Engineer: The target is an ArpU-like protein, or possibly one domain of it: MRSVAVVTLFPEVDTEKTAKKVKQFLRGDFVRAIRLSGYDLNSLSSPKLSLAPAHGATGNVIERQIIRSLEAKTIVQAVHESIFRCTATSRQILIGIYIEEKPIFQVSRLVQYQHTQFDVMHKRALNEFADRFEYWQGILCVKDPEDLHVYRGNDNE

The starting minibinder is: GRRERLRELFREFMRRLREIARYMFEDGPEIPEALQEFLDEFFFVIYQILRYAYRRGNVEYIEKGYHALDRFAERLIRRVEEARRRQ

Predicted starting complex, target first:
């Protein structure tokens, strides 16, 4: 019988560890990117992004803050595209848990999967996101793109 | 060196993909939703295959992929433009 290492010609993704890394990103760096971007959090669950209403600040912003905001906007755009290009089930799970922050049982009911099946679909959604996010970071020219995949072998660059 | 050449080829491949995506989904004529969904998935799959080739350092495979993508894009744009003129 062939071993798993001999069968694969491409790096094999550790789906469990990849899902954990995607969760950490969506709850950490992504949240920070939203704050810096100026996008309206509520618009993230819809197909079109919109900027948050301006508050009554004086409006004097230094150049470095503008550059960081533009970089953050591109990251948020890449996340948004990645979510909305996922399958319908994956999109509903990702929006429900990470954008709308609904309890797991509400999202599970929405997509009509029981507890064990939902965990499988949730992991699948996170892995699908990693694939699409890699692509969209390239398309939108994200500065210093992050690869959210965790690989089982030594075949990383 | 070989790694620099690989990076340049992959960068050029991504540039071409961005041009095609911009044409098909933003700047070009509107196309049927089913075709848009197919093209989005098709380009994503092509990207995944070539990204794995990039990770393994296969310059020849990336180069062939870029030329195939470029030929496909020319045919697709031509057919889309022809379909628009027949409306």
């Amino acid at each position: 019988m062939r071993s798993v290492a001999v069968v694969t010609l491409f790096p094999e993704v550790d789906t469990e560890k990849t899902a954990k890394k995607v969760k950490q990103f969506l709850r950490g760096d992504f949240v920070r990117a939203i704050r810096l971007s100026g996008y309206d959090l509520n618009s993230l669950s819809s197909p079109k992004l919109s900027l948050a209403p301006a508050h009554g600040a004086t409006g004097n912003v230094i150049e470095r803050q503008i550059i960081r905001s533009l970089e953050a906007k591109t990251i948020v755009q890449a996340v948004h595209e990645s979510i909305f290009r996922c399958t319908a089930t994956s999109r509903q799970i990702l929006i429900g848990i990470y954008i709308e922050e609904k309890p797991i049982f509400q999202v599970s009911r929405l997509v009509q999967y029981q507890h064990t099946q939902f965990d499988v679909m949730h992991k699948r959604a996170l892995n699908e996101f990693a694939d699409r996010f890699e692509y969209w970071q390239g398309i939108l020219c994200v500065k210093d793109p992050e690869d959210l995949h965790v690989y089982r072998g030594n075949d990383n660059e | 060196g070989r790694r620099e050449r690989l990076r340049e080829l992959f960068r050029e491949f991504m540039r071409r993909l961005r041009e095609i995506a911009r044409y098909m989904f933003e700047d070009g004529p509107e196309i049927p939703e089913a075709l848009q969904e197919f093209l989005d998935e098709f380009f994503f799959v092509i990207y995944q295959i070539l990204r794995y080739a990039y990770r393994r350092g296969n310059v020849e495979y990336i180069e062939k992929g870029y030329h195939a993508l470029d030929r496909f894009a020319e045919r697709l744009i031509r057919r889309v433009e022809e379909a628009r003129r027949r409306q």

Analyst: The structures are computed rather than measured, so every effect on binding is a prediction.

Engineer: What does F44->Y/R51->W, in the binder's helix 2, do?

Analyst: Predicted affinity is lower, so the start remains the baseline. F44 lies against target D131, R132 and Y135, while R51 forms a salt bridge with target E134. Tryptophan cannot supply that charge, but the mutant has no reliable placement, so its contacts cannot show which mutation is responsible.

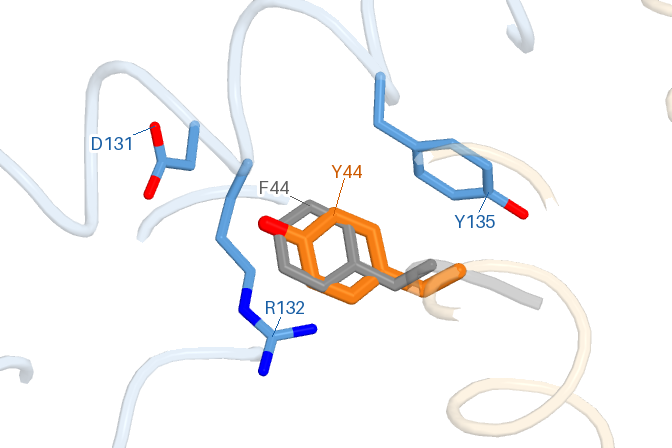
F44->Y near target D131, R132 and Y135, with the old side chain gray, the new one orange and target residues blue. These views use one predicted model apiece and draw its polar contacts as dashes; the text counts only contacts that most of the models share.

Engineer: What about F43->L, on the same helix?

Analyst: It is predicted to bind more tightly and becomes the baseline. Both side chains only graze target Y135, but the binder shifts position. The smaller leucine may let the helix settle more comfortably.

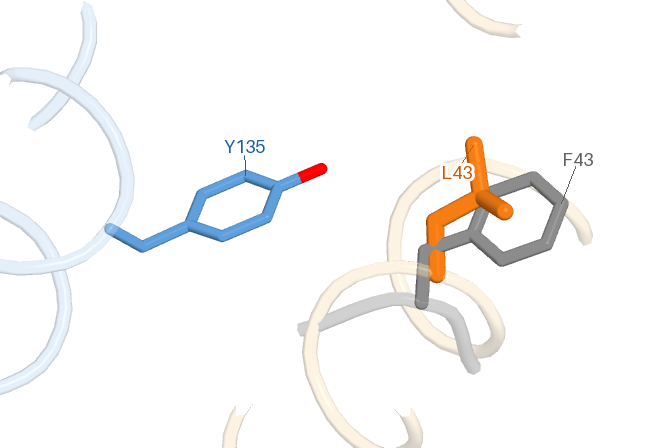
F43->L beside target Y135.

Engineer: And Q36->F, earlier in helix 2?

Analyst: That is expected to hurt badly, and it is dropped. Q36 has no lasting contact with the target, and with phenylalanine the complex cannot be modeled confidently. A large hydrophobic ring may be unwelcome at this polar position, though no contact explains why.

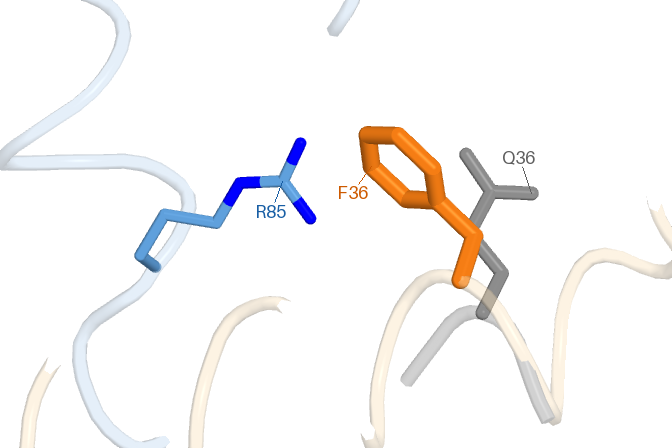
Q36->F with target R85.

Engineer: How does R7->D/Y47->F fare?

Analyst: Predicted affinity is higher, and both mutations carry forward. Position 7, in helix 1, stays clear of the target. At 47, in helix 2, either ring rests on target E134 and Y135, so tyrosine's hydroxyl appears unnecessary. Losing it might ease burial, but the gain could come from either mutation.

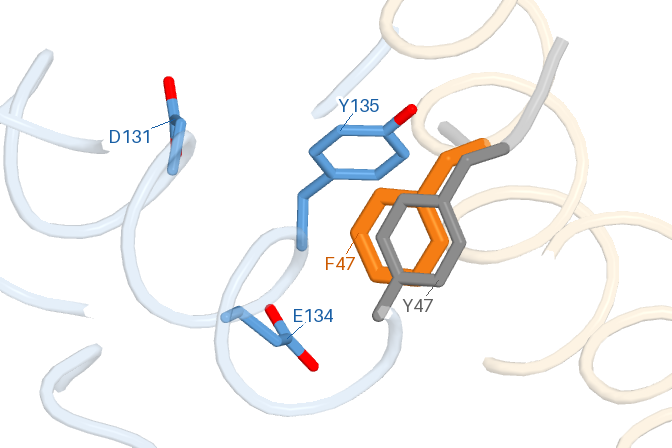
Y47->F near target D131, E134 and Y135.

Engineer: What happens with A21->T/F25->H in helix 1?

Analyst: The pair is predicted to boost binding and joins the baseline. Neither original residue touches the target consistently. Now T21 brushes target Y135 and I139, and H25 brushes target R85. Together they may extend the interface a little, though these contacts are faint.

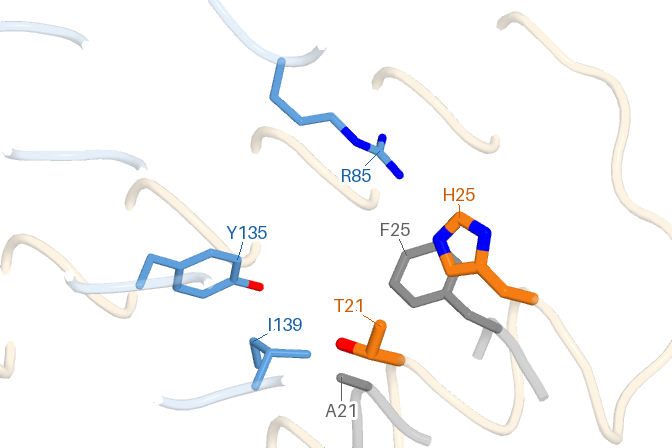
A21->T/F25->H with target R85, Y135 and I139.

Engineer: Does A68->E in helix 3 matter?

Analyst: Predicted affinity is about the same, so A68 stays. Neither residue engages the target. Elsewhere, binder R51 loses a hydrogen bond to target H149 at no evident cost.

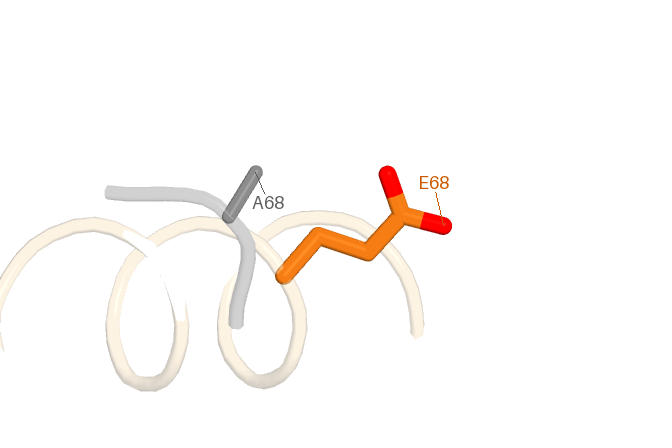
A68->E, with no target residue close enough to draw.

Engineer: What about R11->G/E37->D/L43->M/L69->F, spread over all three helices?

Analyst: This combination is expected to help and becomes the baseline. M43 skims target Y135 as leucine did, and the other positions remain out of contact. Binder R51 even loses hydrogen bonds to target H149 and Y151. The contacts don't explain the gain, and no single mutation can take the credit.

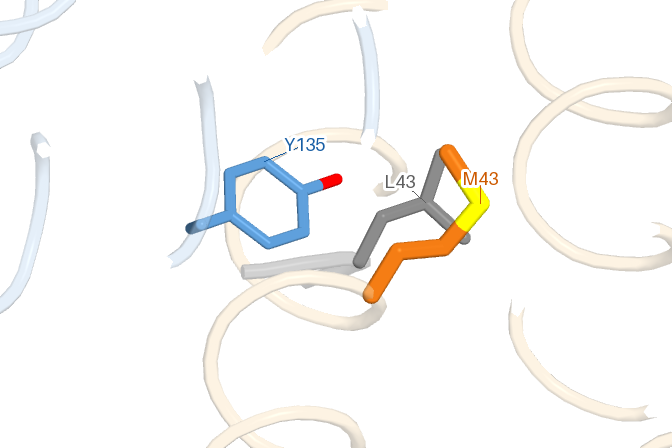
L43->M next to target Y135.

Engineer: And R18->A/Q36->F?

Analyst: The design is predicted to bind more weakly and is set aside. R18, in helix 1, hydrogen-bonds to the backbone of target G138 and lies across target I139 and C141. Alanine keeps only the I139 contact. F36 just reaches target R85, and binder T21 gains packing on target W136 and I139. Losing arginine's reach may matter, but Q36->F is already unfavorable alone.

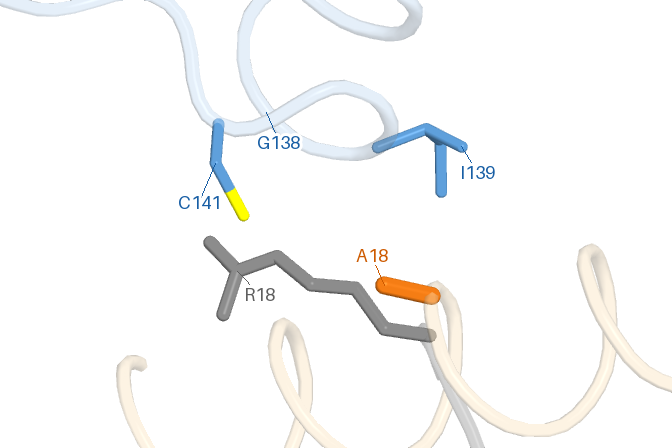
R18->A with target G138, I139 and C141.

Engineer: How does F47->L compare?

Analyst: Predicted affinity is much lower, so F47 stays. Leucine still meets target E134 and Y135, but the binder moves. Its M14 leaves target G138, and its L17 leaves target Y135 and I139. New contacts, including a salt bridge from binder D37 to target R85, don't compensate. The broad aromatic ring probably holds both helices in a favorable position.

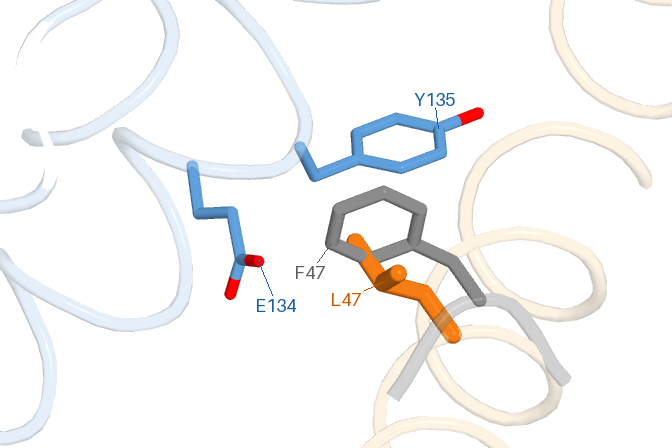
F47->L beside target E134 and Y135.

Engineer: What does F44->H/Y52->G do in helix 2?

Analyst: It is predicted to diminish binding sharply and is discarded. H44 hydrogen-bonds to target R132 and still touches target R132 and Y135, but gives up target D131. G52 loses tyrosine's light touch on target P11, and binder L17 comes off target Y135. Histidine may be too small and polar for this patch, while glycine could loosen the helix.

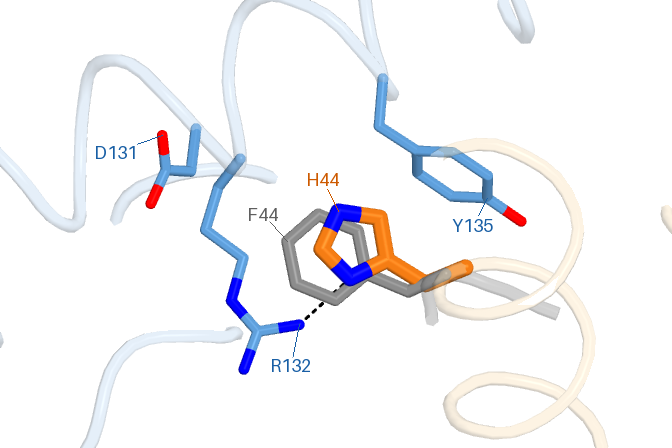
F44->H near target D131, R132 and Y135.

Engineer: And L35->A, in that same helix?

Analyst: Predicted binding is essentially unchanged, and the baseline stands. Neither side chain holds onto the target, and added packing between binder T21 and target I139 brings no clear benefit.

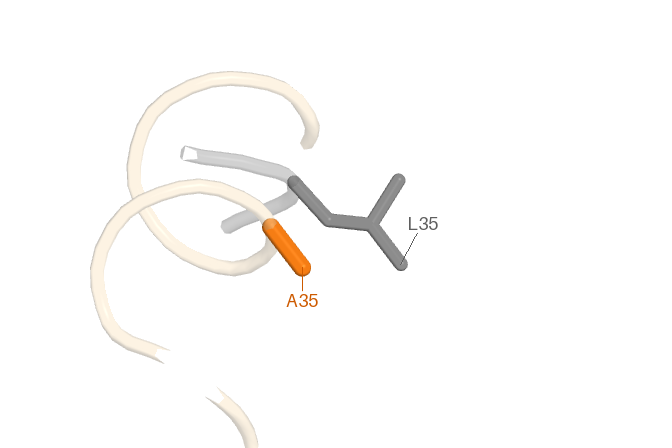
L35->A, with no target residue within drawing range.

Engineer: What about R22->L/Q36->F?

Analyst: These are expected to hurt, so neither is kept. Position 22, in helix 1, stays off the target, and F36 makes only glancing contact with target R85. The binder shifts, and its T21 gains a hydrogen bond to target Y135 and packing on target W136 and I139. Those gains don't explain the decline, but it fits the other results with F36.

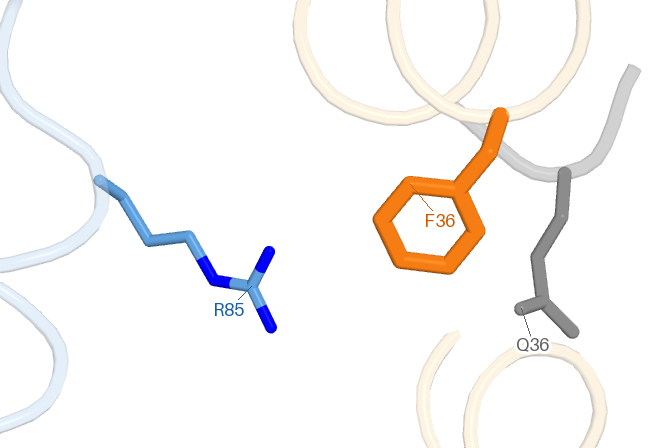
Q36->F near target R85.

Engineer: How does R18->N/H25->E in helix 1 fare?

Analyst: It is predicted to bind far more weakly, leaving the baseline as it is. N18 hydrogen-bonds to the backbone of target I139 instead of G138, and loses arginine's packing on target I139 and C141. Binder L17 also leaves target Y135. E25, despite its negative charge, only grazes target R85, as histidine did. The shorter side chain at 18 is a plausible cause, though E25 may contribute.

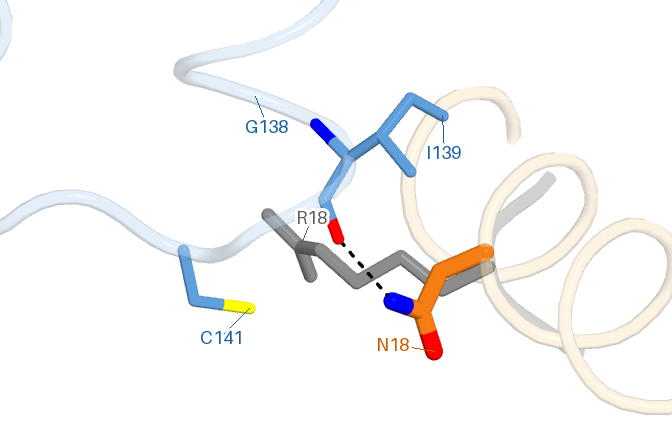
R18->N with target G138, I139 and C141.

Engineer: What happens with T21->S/E41->L/F44->Y/Y52->W?

Analyst: Predicted affinity is lower, and the set is dropped. L41, in helix 2, cannot form glutamate's salt bridge with target R132. Y44 keeps target R132 and Y135 but loses target D131. S21 retains only a faint contact with target I139, and W52 brushes target F10 rather than P11. The losses at 41 and 44 are likely suspects, but neither is isolated.

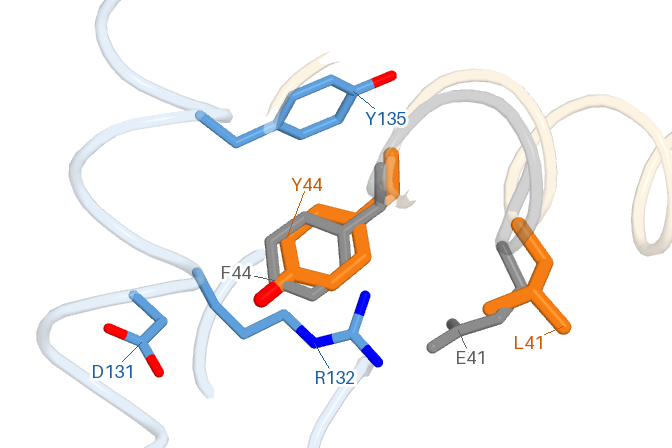
F44->Y and E41->L near target D131, R132 and Y135.

Engineer: And F44->H/F47->Y?

Analyst: They are expected to hurt greatly and are not carried forward. H44 again gains a hydrogen bond to target R132 and loses target D131. Y47 touches target Y135 but no longer target E134, and binder R55 leaves target Y151. Both mutations add polarity where plain hydrophobic rings seem to fit better.

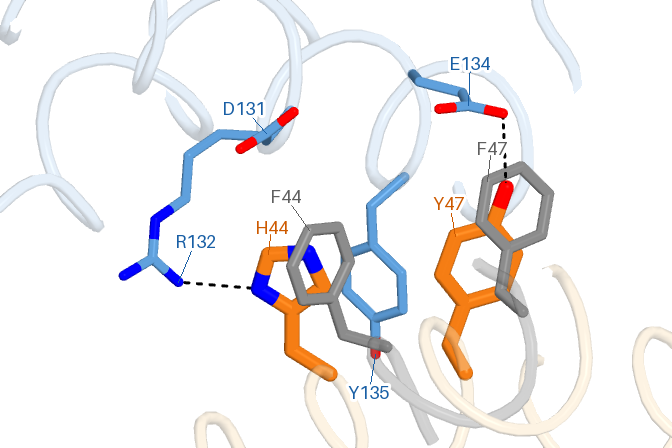
F44->H/F47->Y with target D131, R132, E134 and Y135.

Engineer: What does D40->A/R51->L in helix 2 do?

Analyst: Predicted affinity is roughly level, so the baseline holds. D40's salt bridge with target R85 and R51's with target E134 both disappear, although L51 still rests against E134. Binder R55 trades packing on target Y151 for a salt bridge with target D147. The original bridges may contribute little, or the new one may offset their loss.

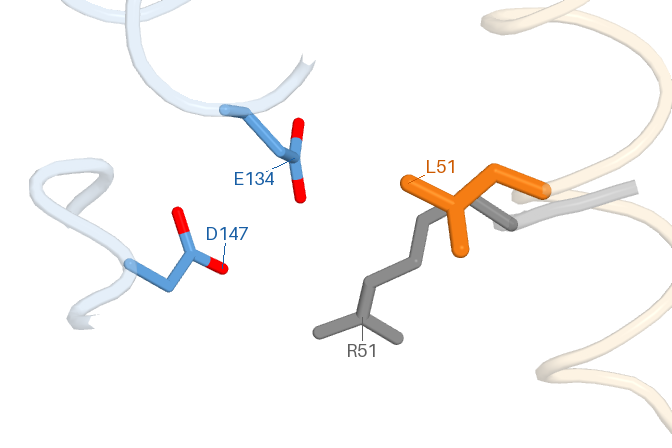
R51->L with target E134 and D147.

Engineer: What about R71->A in helix 3?

Analyst: It makes no appreciable difference to predicted binding, and R71 stays. Neither residue makes a persistent target contact.

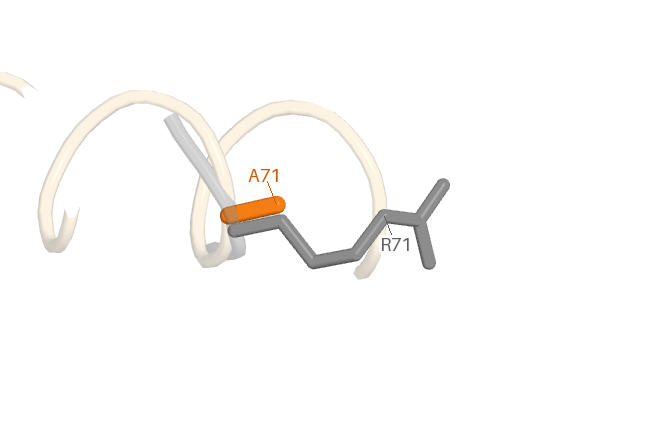
R71->A, with no target residue near enough to show.

Engineer: Which design comes out best overall?

Analyst: The baseline from trial 7, which differs from the start by R7->D/R11->G/A21->T/F25->H/E37->D/F43->M/Y47->F/L69->F. Its predicted affinity is much higher than the start's, and its interface is modeled with confidence.

Its sequence is: GRRERLDELFGEFMRRLREITRYMHEDGPEIPEALQDFLDEFMFVIFQILRYAYRRGNVEYIEKGYHAFDRFAERLIRRVEEARRRQ

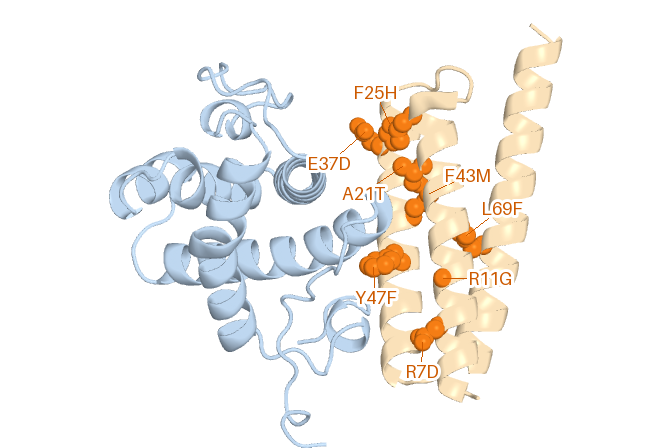
The final complex, with the target pale blue, the binder pale orange and side chains that differ from the start as orange spheres.

Engineer: So what does this target want from a binder?

Analyst: The predictions favor two binder helices covering the target's helical stretch from D131 to I139. In helix 2, they favor phenylalanines at 44 and 47, flanking target Y135, with the clearest evidence at 47. Leucine or methionine suits neighboring position 43. In helix 1, M14 and L17 provide hydrophobic packing on target G138, Y135 and I139, and R18 offers the length to pack and hydrogen-bond at once.

Around that center, binder D40, E41, R51 and R56 pair with target R85, R132, E134 and E12, respectively, although the bridges at 40 and 51 appear replaceable. Binder Q48 and R55 rest on target F10 and Y151.

The predictions argue against leucine at 47 and phenylalanine at 36. Histidine or tyrosine at 44 and short side chains at 18 also look unfavorable, though they appear only alongside other mutations. Extra contacts at the edges are not predicted to make up for disturbed central packing.